Designing a nanobody against a Hymenobacter ArsR family transcriptional regulator

The target is an ArsR family transcriptional regulator from Hymenobacter.

Target sequence: MPSSAPVPTPADLTGPLEARIARRGQPPPADEHTFTPQRTLQRLEAELARLLPERNSRGRHTQARMLYAFLTHEARTAPQLAALGGVGRVAGSWAHGGLVRAGLLHYQQQGRWRQYRLTRFGEDWLLAVARNETPPAAP

Starting nanobody, numbered sequentially along the chain: QVQLVESGGGLVRTGGSLRLSCAASGSTSGISSTKWYRQAPGLQREWIATILRRNLVRYASSVEGRFTGSRENEETVYLYLNNLEPEDTAVYYCEVFDFITLESYWGQGTQVTVSS

A model of the two together, with the target as the first chain:
């Protein structure tokens, strides 16, 4: 013998516009949370540890911040990279030099400045990490 | 310091379209990502899109397929709102994160009103 149905709640009686707005309300934004700068930097650091296992965590943090900038910027100079990494010139040079040696960045001289850009491998690698996907192996 | 200006809002009928823009000015060399949010009266602010590169845009499920984000350049992004419904009525905000200052910056918002 089935039991009687439960009594419906008053929330089910919202007007049409208010119901449409309530339906569009968000559950916790899993996509937003996953793709925040902080979470993306954490994934970058983890994947850099696989690609550059000899680098310490502070160096990887600097490199992750430098790489994150290339999700928006096409080219950066050495002073710009150092500023993005939150480090001085020498530490910045070691950090982006490591990214060049890993094959993620390359540079061309343009006037008095080297312009650092993602390599093709760097683009594929960075976009995969940003998309929360497995990045390609080094060529 | 980054200043953001949203524009392109207005009054449209159900089924209409609008293009919102978010223009950054000031010290923009650290700008990384641009996000769009909206807030209807009496509701919590809702994330709707994150725009990184032209071919890397993430959408909330509530707007995917109807809204399209794009980046014109390092300082300017657009959000195309299509097939608008009355429940899309809200103030739309953009937000950027700046890695040099380690701060988020917000615009003042642009009102979108969709009438039946």
């Amino acid at each position: 013998m089935p039991s009687s149905a439960p009594v419906p709640t008053p929330a089910d009686l919202t007007g049409p516009l208010e119901a449409r707005i309530a339906r569009r309300g968000q559950p916790p934004p899993a996509d937003e949370h996953t793709f925040t700068p902080q979470r993306t930097l954490q994934r970058l650091e983890a994947e850099l540890a696989r690609l550059l296992p000899e680098r310490n965590s502070r160096g990887r943090h600097t490199q992750a911040r430098m790489l994150y900038a290339f999700l928006t910027h096409e080219a950066r100079t050495a002073p710009q990279l150092a500023a993005l990494g939150g480090v001085g010139r020498v530490a910045g040079s070691w950090a982006h030099g490591g990214l060049v040696r890993a094959g993620l960045l390359h540079y061309q001289q343009q006037g008095r400045w080297r312009q650092y850009r993602l390599t093709r491998f760097g683009e594929d690698w960075l976009l995969a990490v940003a998309r929360n996907e497995t990045p390609p192996a080094a060529p | 310091q980054v200043q953001l200006v949203e524009s392109g809002g207005g009054l449209v009928r159900t089924g209409g379209s609008l293009r919102l823009s978010c223009a950054a000015s000031g010290s923009t060399s650290g700008i990384s990502s641009t996000k769009w949010y909206r807030q209807a009266p009496g509701l919590q602010r809702e994330w709707i899109a994150t725009i990184l590169r032209r071919n890397l845009v993430r959408y909330a499920s509530s707007v995917e397929g109807r809204f399209t984000g794009s980046r014109e350049n390092e300082e300017t992004v657009y959000l195309y709102l299509n097939n608008l419904e009355p429940e899309d009525t809200a103030v739309y905000y953009c937000e950027v994160f700046d890695f040099i200052t380690l701060e988020s910056y917000w615009g003042q918002g642009t009102q979108v009103t969709v009438s039946s």

All structures and binding outcomes described here are computed predictions, not measurements.

Problem: What happens when the binder changes from S to G at position 32, in CDR1?

Solution: The change is predicted to boost binding. S32 rests against target Y68, whereas G32 only grazes target Y68 and T72, and the binder shifts. Glycine has no side chain and allows more backbone conformations, so it may let the loop settle more comfortably. This variant becomes the template, the design on which further changes are made.

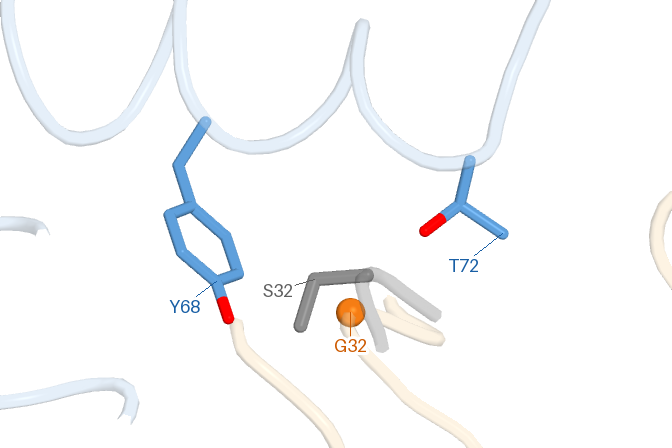
S to G at position 32, with the old side chain in gray, the new residue in orange and target Y68 and T72 in blue. In every panel, a dashed line is a polar contact in that particular model; the text follows the consensus of the predictions, so the two can differ.

Problem: How does a variant fare with S to Y at position 29 in CDR1, plus I to L at position 100 and S to N at position 104 in CDR3?

Solution: The combination is predicted to diminish binding sharply. In the template, S29 makes backbone hydrogen bonds with target H73 and R76, I100 lies against target L84, and S104 has no stable partner. The variant cannot be placed reliably on the target, so contacts cannot say which change is responsible. The template stays.

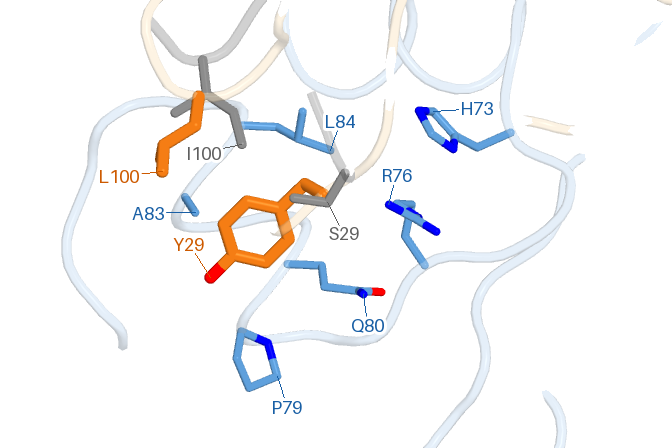
S to Y at position 29 and I to L at position 100, overlaid on the template's pose near target H73, R76, Q80 and L84.

Problem: What if S to Y at position 29 comes with N to D at position 55 in CDR2 and F to L at position 99 in CDR3?

Solution: Together these are predicted to boost binding. Y29 keeps the backbone bonds and adds packing against target Q80. D55 gives up a backbone bond with target R131. Where F99 meets target L41, R65 and Y68, the smaller L99 fits against target Y68, A69 and L84, a largely hydrophobic patch, and makes a backbone bond with target R65. The binder also moves, and no single change can take the credit. All three enter the template.

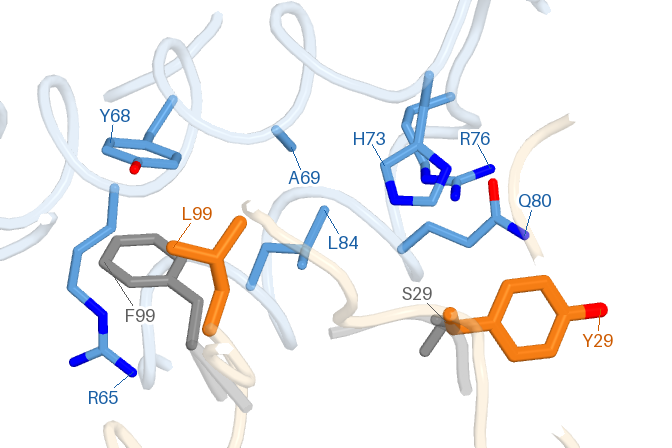
F to L at position 99 and S to Y at position 29, with target R65, Y68, A69, Q80 and L84.

Problem: What is the effect of R to F at position 58, in CDR2?

Solution: Predicted binding stays about the same. Both side chains lie against target F35, and the new ring also reaches target R131. The shifted binder gains contacts with target P29, E32 and R65 but loses hydrogen bonds with target L71 and H73, so gains and losses may cancel. The template keeps R58.

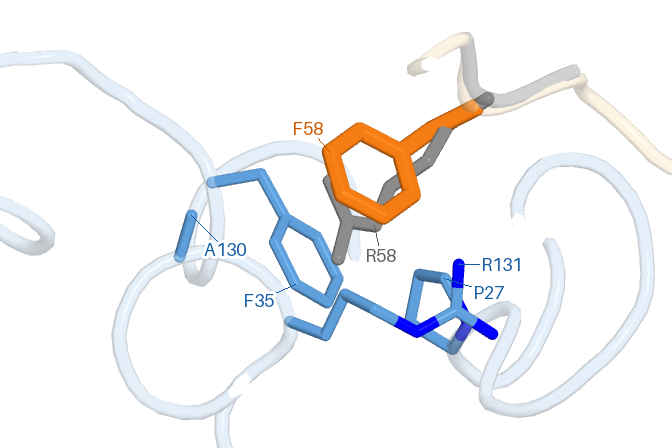
R to F at position 58 near target F35 and R131, with the old binder overlaid on the new pose.

Problem: What follows from combining G to S at position 32, L to G at position 52 and I to F at position 100, one change in each CDR?

Solution: This set is predicted to diminish binding greatly. In the template, G32 has a backbone bond with target T72, L52 brushes target Y68 and L71, and I100 sits against target A83 and L84. No dependable pose emerges for the variant. Undoing the favorable glycine at position 32 may contribute, but the three effects cannot be separated. None is kept.

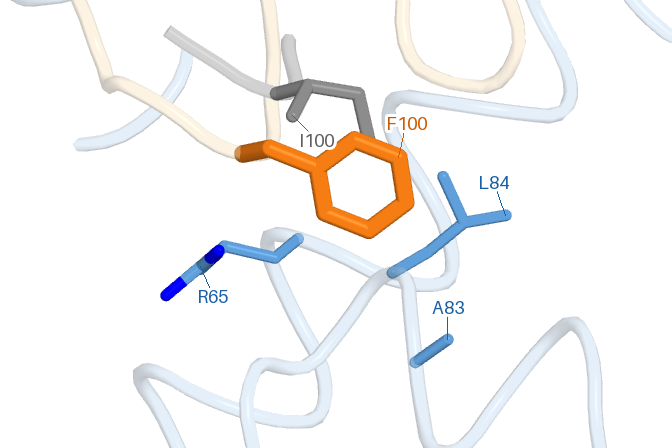
I to F at position 100, beside target R65, A83 and L84.

Problem: How does the binder respond to E to Y at position 95, at the start of CDR3?

Solution: Tyrosine here is predicted to diminish binding. Neither residue holds a steady contact with the target, so direct contacts do not explain the result, although the pose does move. E95 remains.

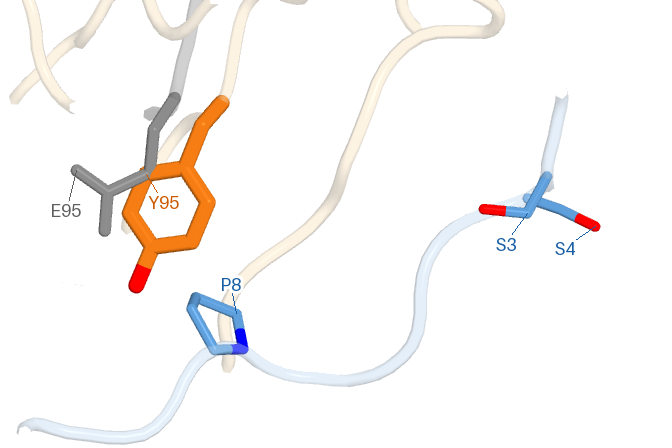
E to Y at position 95, with target S3, S4 and P8.

Problem: What does D to V at position 55, in CDR2, do?

Solution: It is predicted to diminish binding. D55 lightly touches target R131, while V55, in an altered pose, skims target L13, E18 and I21. New contacts elsewhere, including a salt bridge from binder R53 to target E74, do not rescue the variant. A polar residue may suit this lightly engaged position better than a branched hydrophobic one. The template retains D55.

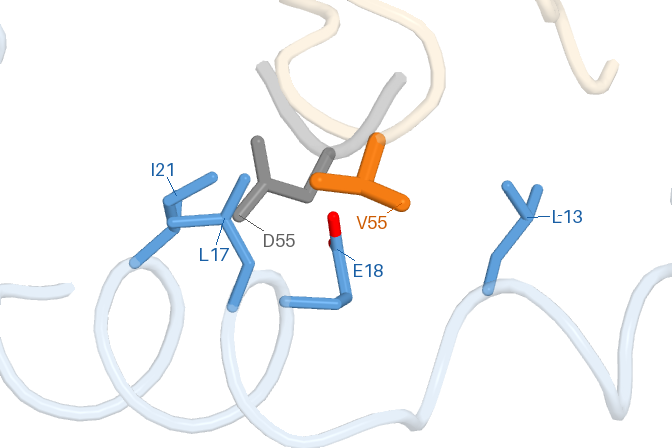
D to V at position 55 near target L13, E18 and I21, with the old binder overlaid on the new pose.

Problem: What comes of L to Y at position 99, in CDR3?

Solution: The change is predicted to diminish binding by a wide margin. Y99 keeps leucine's packing partners, target Y68, A69 and L84, reaches target H73, and hydrogen bonds to target T72 and the Y68 backbone. However, the backbone bond with target R65 disappears, as does the one between binder I31 and target H73. The longer, polar-tipped ring may push the binder out of a better arrangement, despite its added contacts. L99 stays.

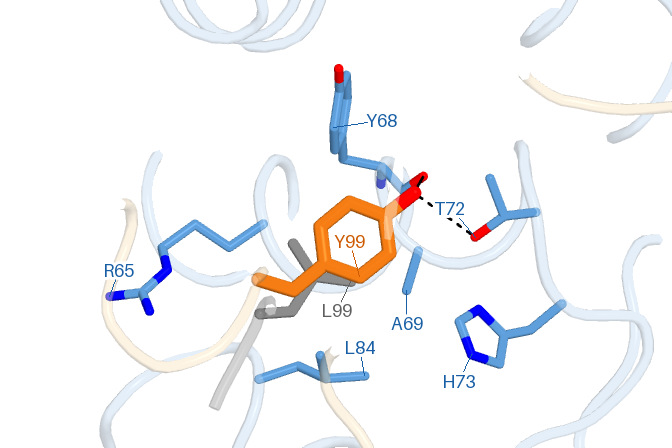
L to Y at position 99, among target R65, Y68, A69, T72, H73 and L84.

Problem: How does L to I at position 102, also in CDR3, turn out?

Solution: Isoleucine is predicted to diminish binding. Both isomers lean on target R65, while the binder repositions and its CDR2 gains contacts with target F70, T72 and E123. These contacts offer no clear explanation, though branching closer to the backbone may suit CDR3 less well. The template keeps L102.

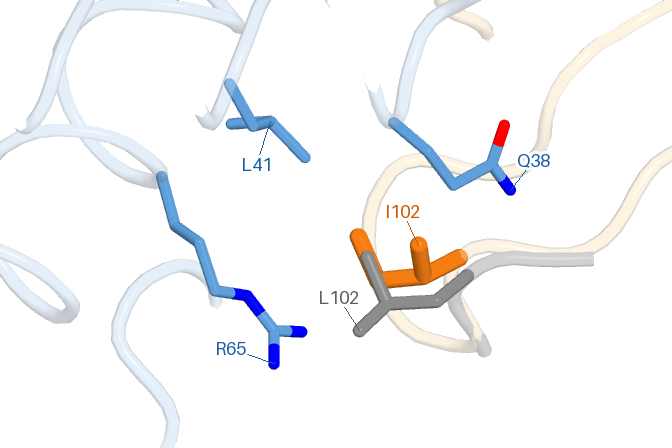
L to I at position 102 near target Q38, L41 and R65, with the old binder overlaid on the new pose.

Problem: What happens with F to L at position 97, in CDR3?

Solution: This change is predicted to boost binding strongly. F97 contacts target P37, whereas L97 contacts both P37 and Y68 of the target. A smaller, more flexible hydrophobic side chain may fit between those rings more easily. As the binder resettles, it loses backbone bonds with target H73 and L71, but its L52 now presses against target L71, and its D55 and I100 form backbone bonds with target R131 and R65, respectively. The variant becomes the template.

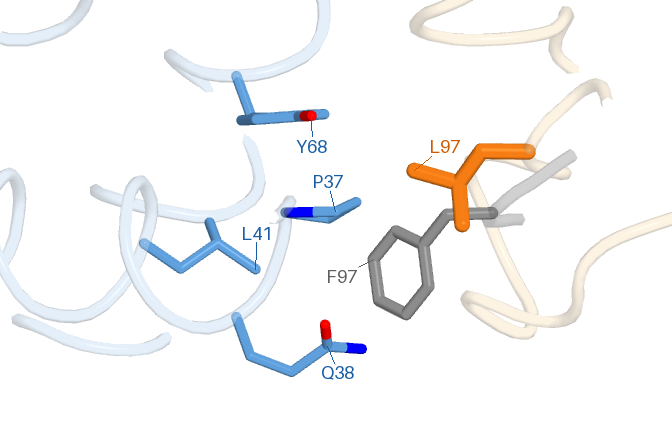
F to L at position 97, with target P37, Q38, L41 and Y68.

Problem: What is the result of T to F at position 34, in CDR1?

Solution: The variant is predicted to diminish binding. Neither residue engages the target consistently, so the bulky ring probably acts indirectly, perhaps by displacing neighboring loops. Binder L52 and R53 gain packing against target T72, but backbone bonds with target T72 and R131 are lost, along with the contact between binder R53 and target L127. T34 is retained.

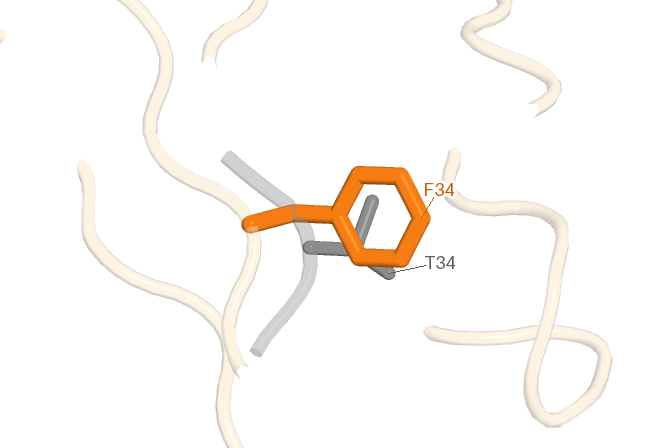
T to F at position 34, with no target residue near enough to be drawn.

Problem: What does I to L at position 100, in CDR3, do on its own?

Solution: Alone, it is predicted to boost binding. L100 preserves the backbone bond with target R65 but gives up isoleucine's packing against target A83 and L84. Binder L99 also leaves target L84, and binder Y29 moves onto it. The benefit may come from how the loops share this hydrophobic surface. L100 joins the template. It also appears in the earlier variant with Y29 and N104, which shows that a combination's outcome is a poor guide to each of its parts.

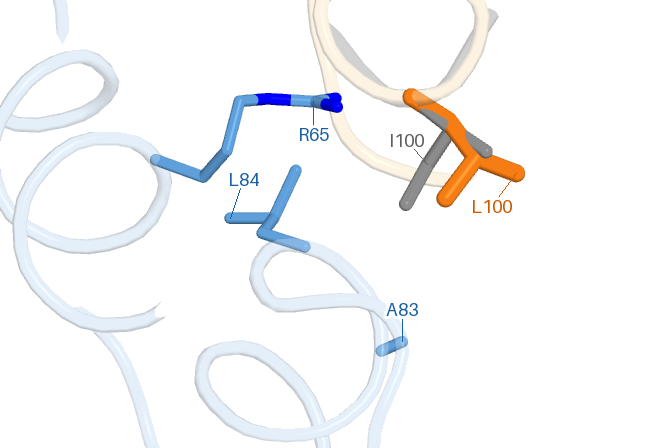
I to L at position 100, next to target R65, A83 and L84.

Problem: How does R to K at position 58, in CDR2, affect the design?

Solution: Lysine is predicted to diminish binding. It keeps both the positive charge and the contact with target F35, so the contacts leave the difference unexplained. Arginine's flat guanidinium group may lie against the aromatic ring better than lysine's tip does. R58 stays.

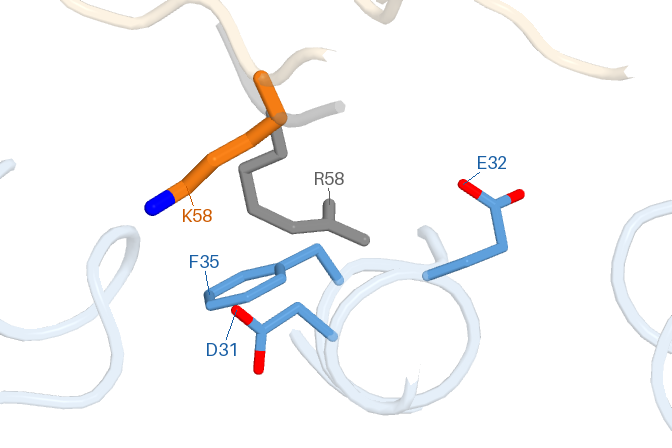
R to K at position 58, with target D31, E32 and F35.

Problem: What about R to Y at position 58?

Solution: This too is predicted to diminish binding. Y58 touches target F35 and adds target R131, just as phenylalanine does with a neutral result on an earlier template. A flat side chain alone therefore seems insufficient, and either the hydroxyl or the changed template could account for the difference between the two rings. The template is unchanged.

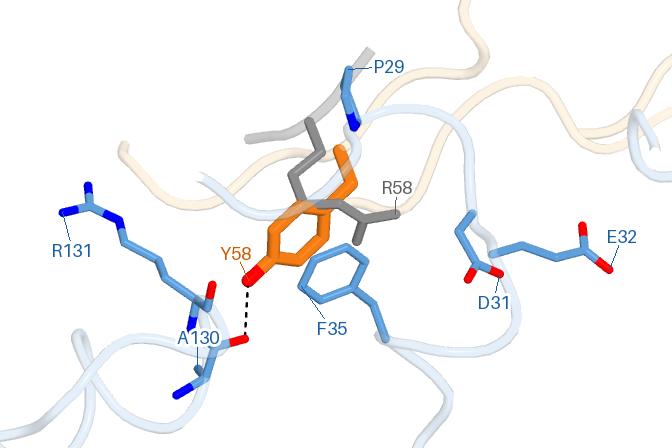
R to Y at position 58, near target D31, E32, F35 and R131.

Problem: What follows from Y to F at position 29, in CDR1?

Solution: The change is predicted to leave binding essentially unaltered. Like tyrosine, F29 makes a backbone bond with target R76 and lies across target Q80, A83 and L84. This suggests that the ring and backbone do the work, with little help from the hydroxyl. Y29 remains in the template.

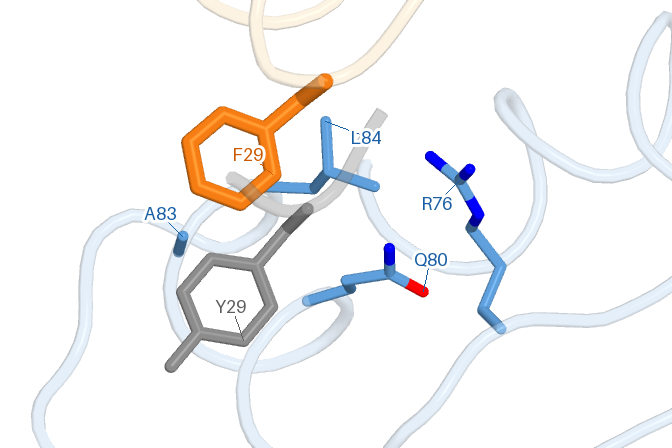
Y to F at position 29, alongside target R76, Q80, A83 and L84.

Problem: How does a variant fare with T to R at position 50, R to W at position 53 and Y to R at position 59, all in CDR2?

Solution: The three together are predicted to diminish binding severely. T50 only grazes target E32, while R50 forms a salt bridge with it and engages target F35. W53 stays against target L71 and adds a backbone bond there, but loses arginine's salt bridge with target E123 and its packing against target L127. R59 loses tyrosine's faint touch on target D31. Binder L52 and D55 also lose their packing against target L71 and backbone bond with target R131, respectively. Disrupting this network may outweigh the new salt bridge, but no single change can be blamed. The template stands.

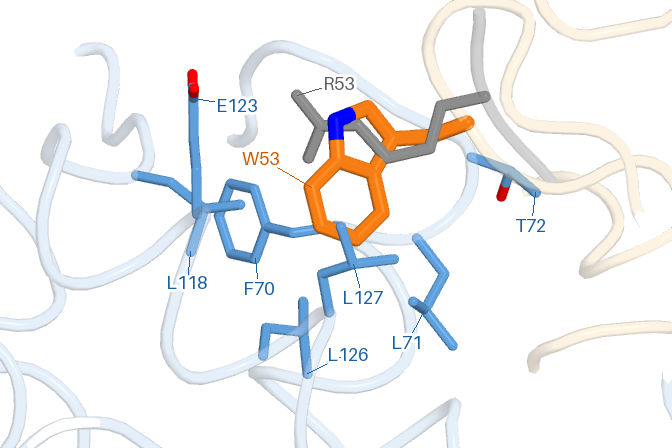
R to W at position 53 near target L71, E123 and L127, with the old binder overlaid on the new pose.

The best design is the template carrying Y29, G32, D55, L97, L99 and L100. It is predicted to bind far better than the starting nanobody, and its interface is modelled with confidence.

Final sequence: QVQLVESGGGLVRTGGSLRLSCAASGSTYGIGSTKWYRQAPGLQREWIATILRRDLVRYASSVEGRFTGSRENEETVYLYLNNLEPEDTAVYYCEVLDLLTLESYWGQGTQVTVSS

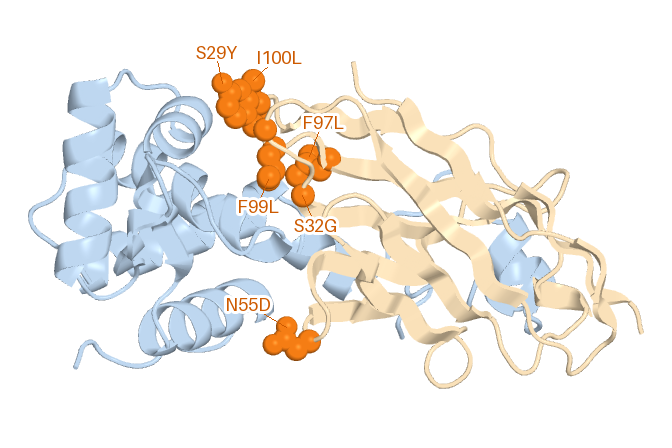
The whole final complex, with the target in pale blue, the binder in pale orange and the side chains that differ from the start as orange spheres.

Against this target, the predictions favor a CDR3 rich in leucine. Binder L97 meets target P37 and Y68, binder L99 covers target Y68 and A69, and binder L99, L100 and L102 gather around target R65. In CDR1, they favor glycine at position 32 and accept either Y or F at position 29, over target Q80, A83 and L84.

In CDR2, the favored design mixes packing with charge. Binder L52, R53 and L56 cover target L71, L127 and R131, binder R53 pairs with target E123, and binder D55 makes a backbone bond with target R131. No replacement tried improves on binder R58 against target F35. Binder K35 and W47 hold target E32, while framework Q44 and E74 of the binder touch target Q26 and H73, respectively.

The predictions argue against aromatic rings at binder positions 34, 95 and 97, tyrosine at 99, valine at 55, lysine or tyrosine at 58, and isoleucine in place of leucine at 100 or 102. Overall, they appear to favor side chains whose shape lets the loops settle together over those that simply add bulk or contacts.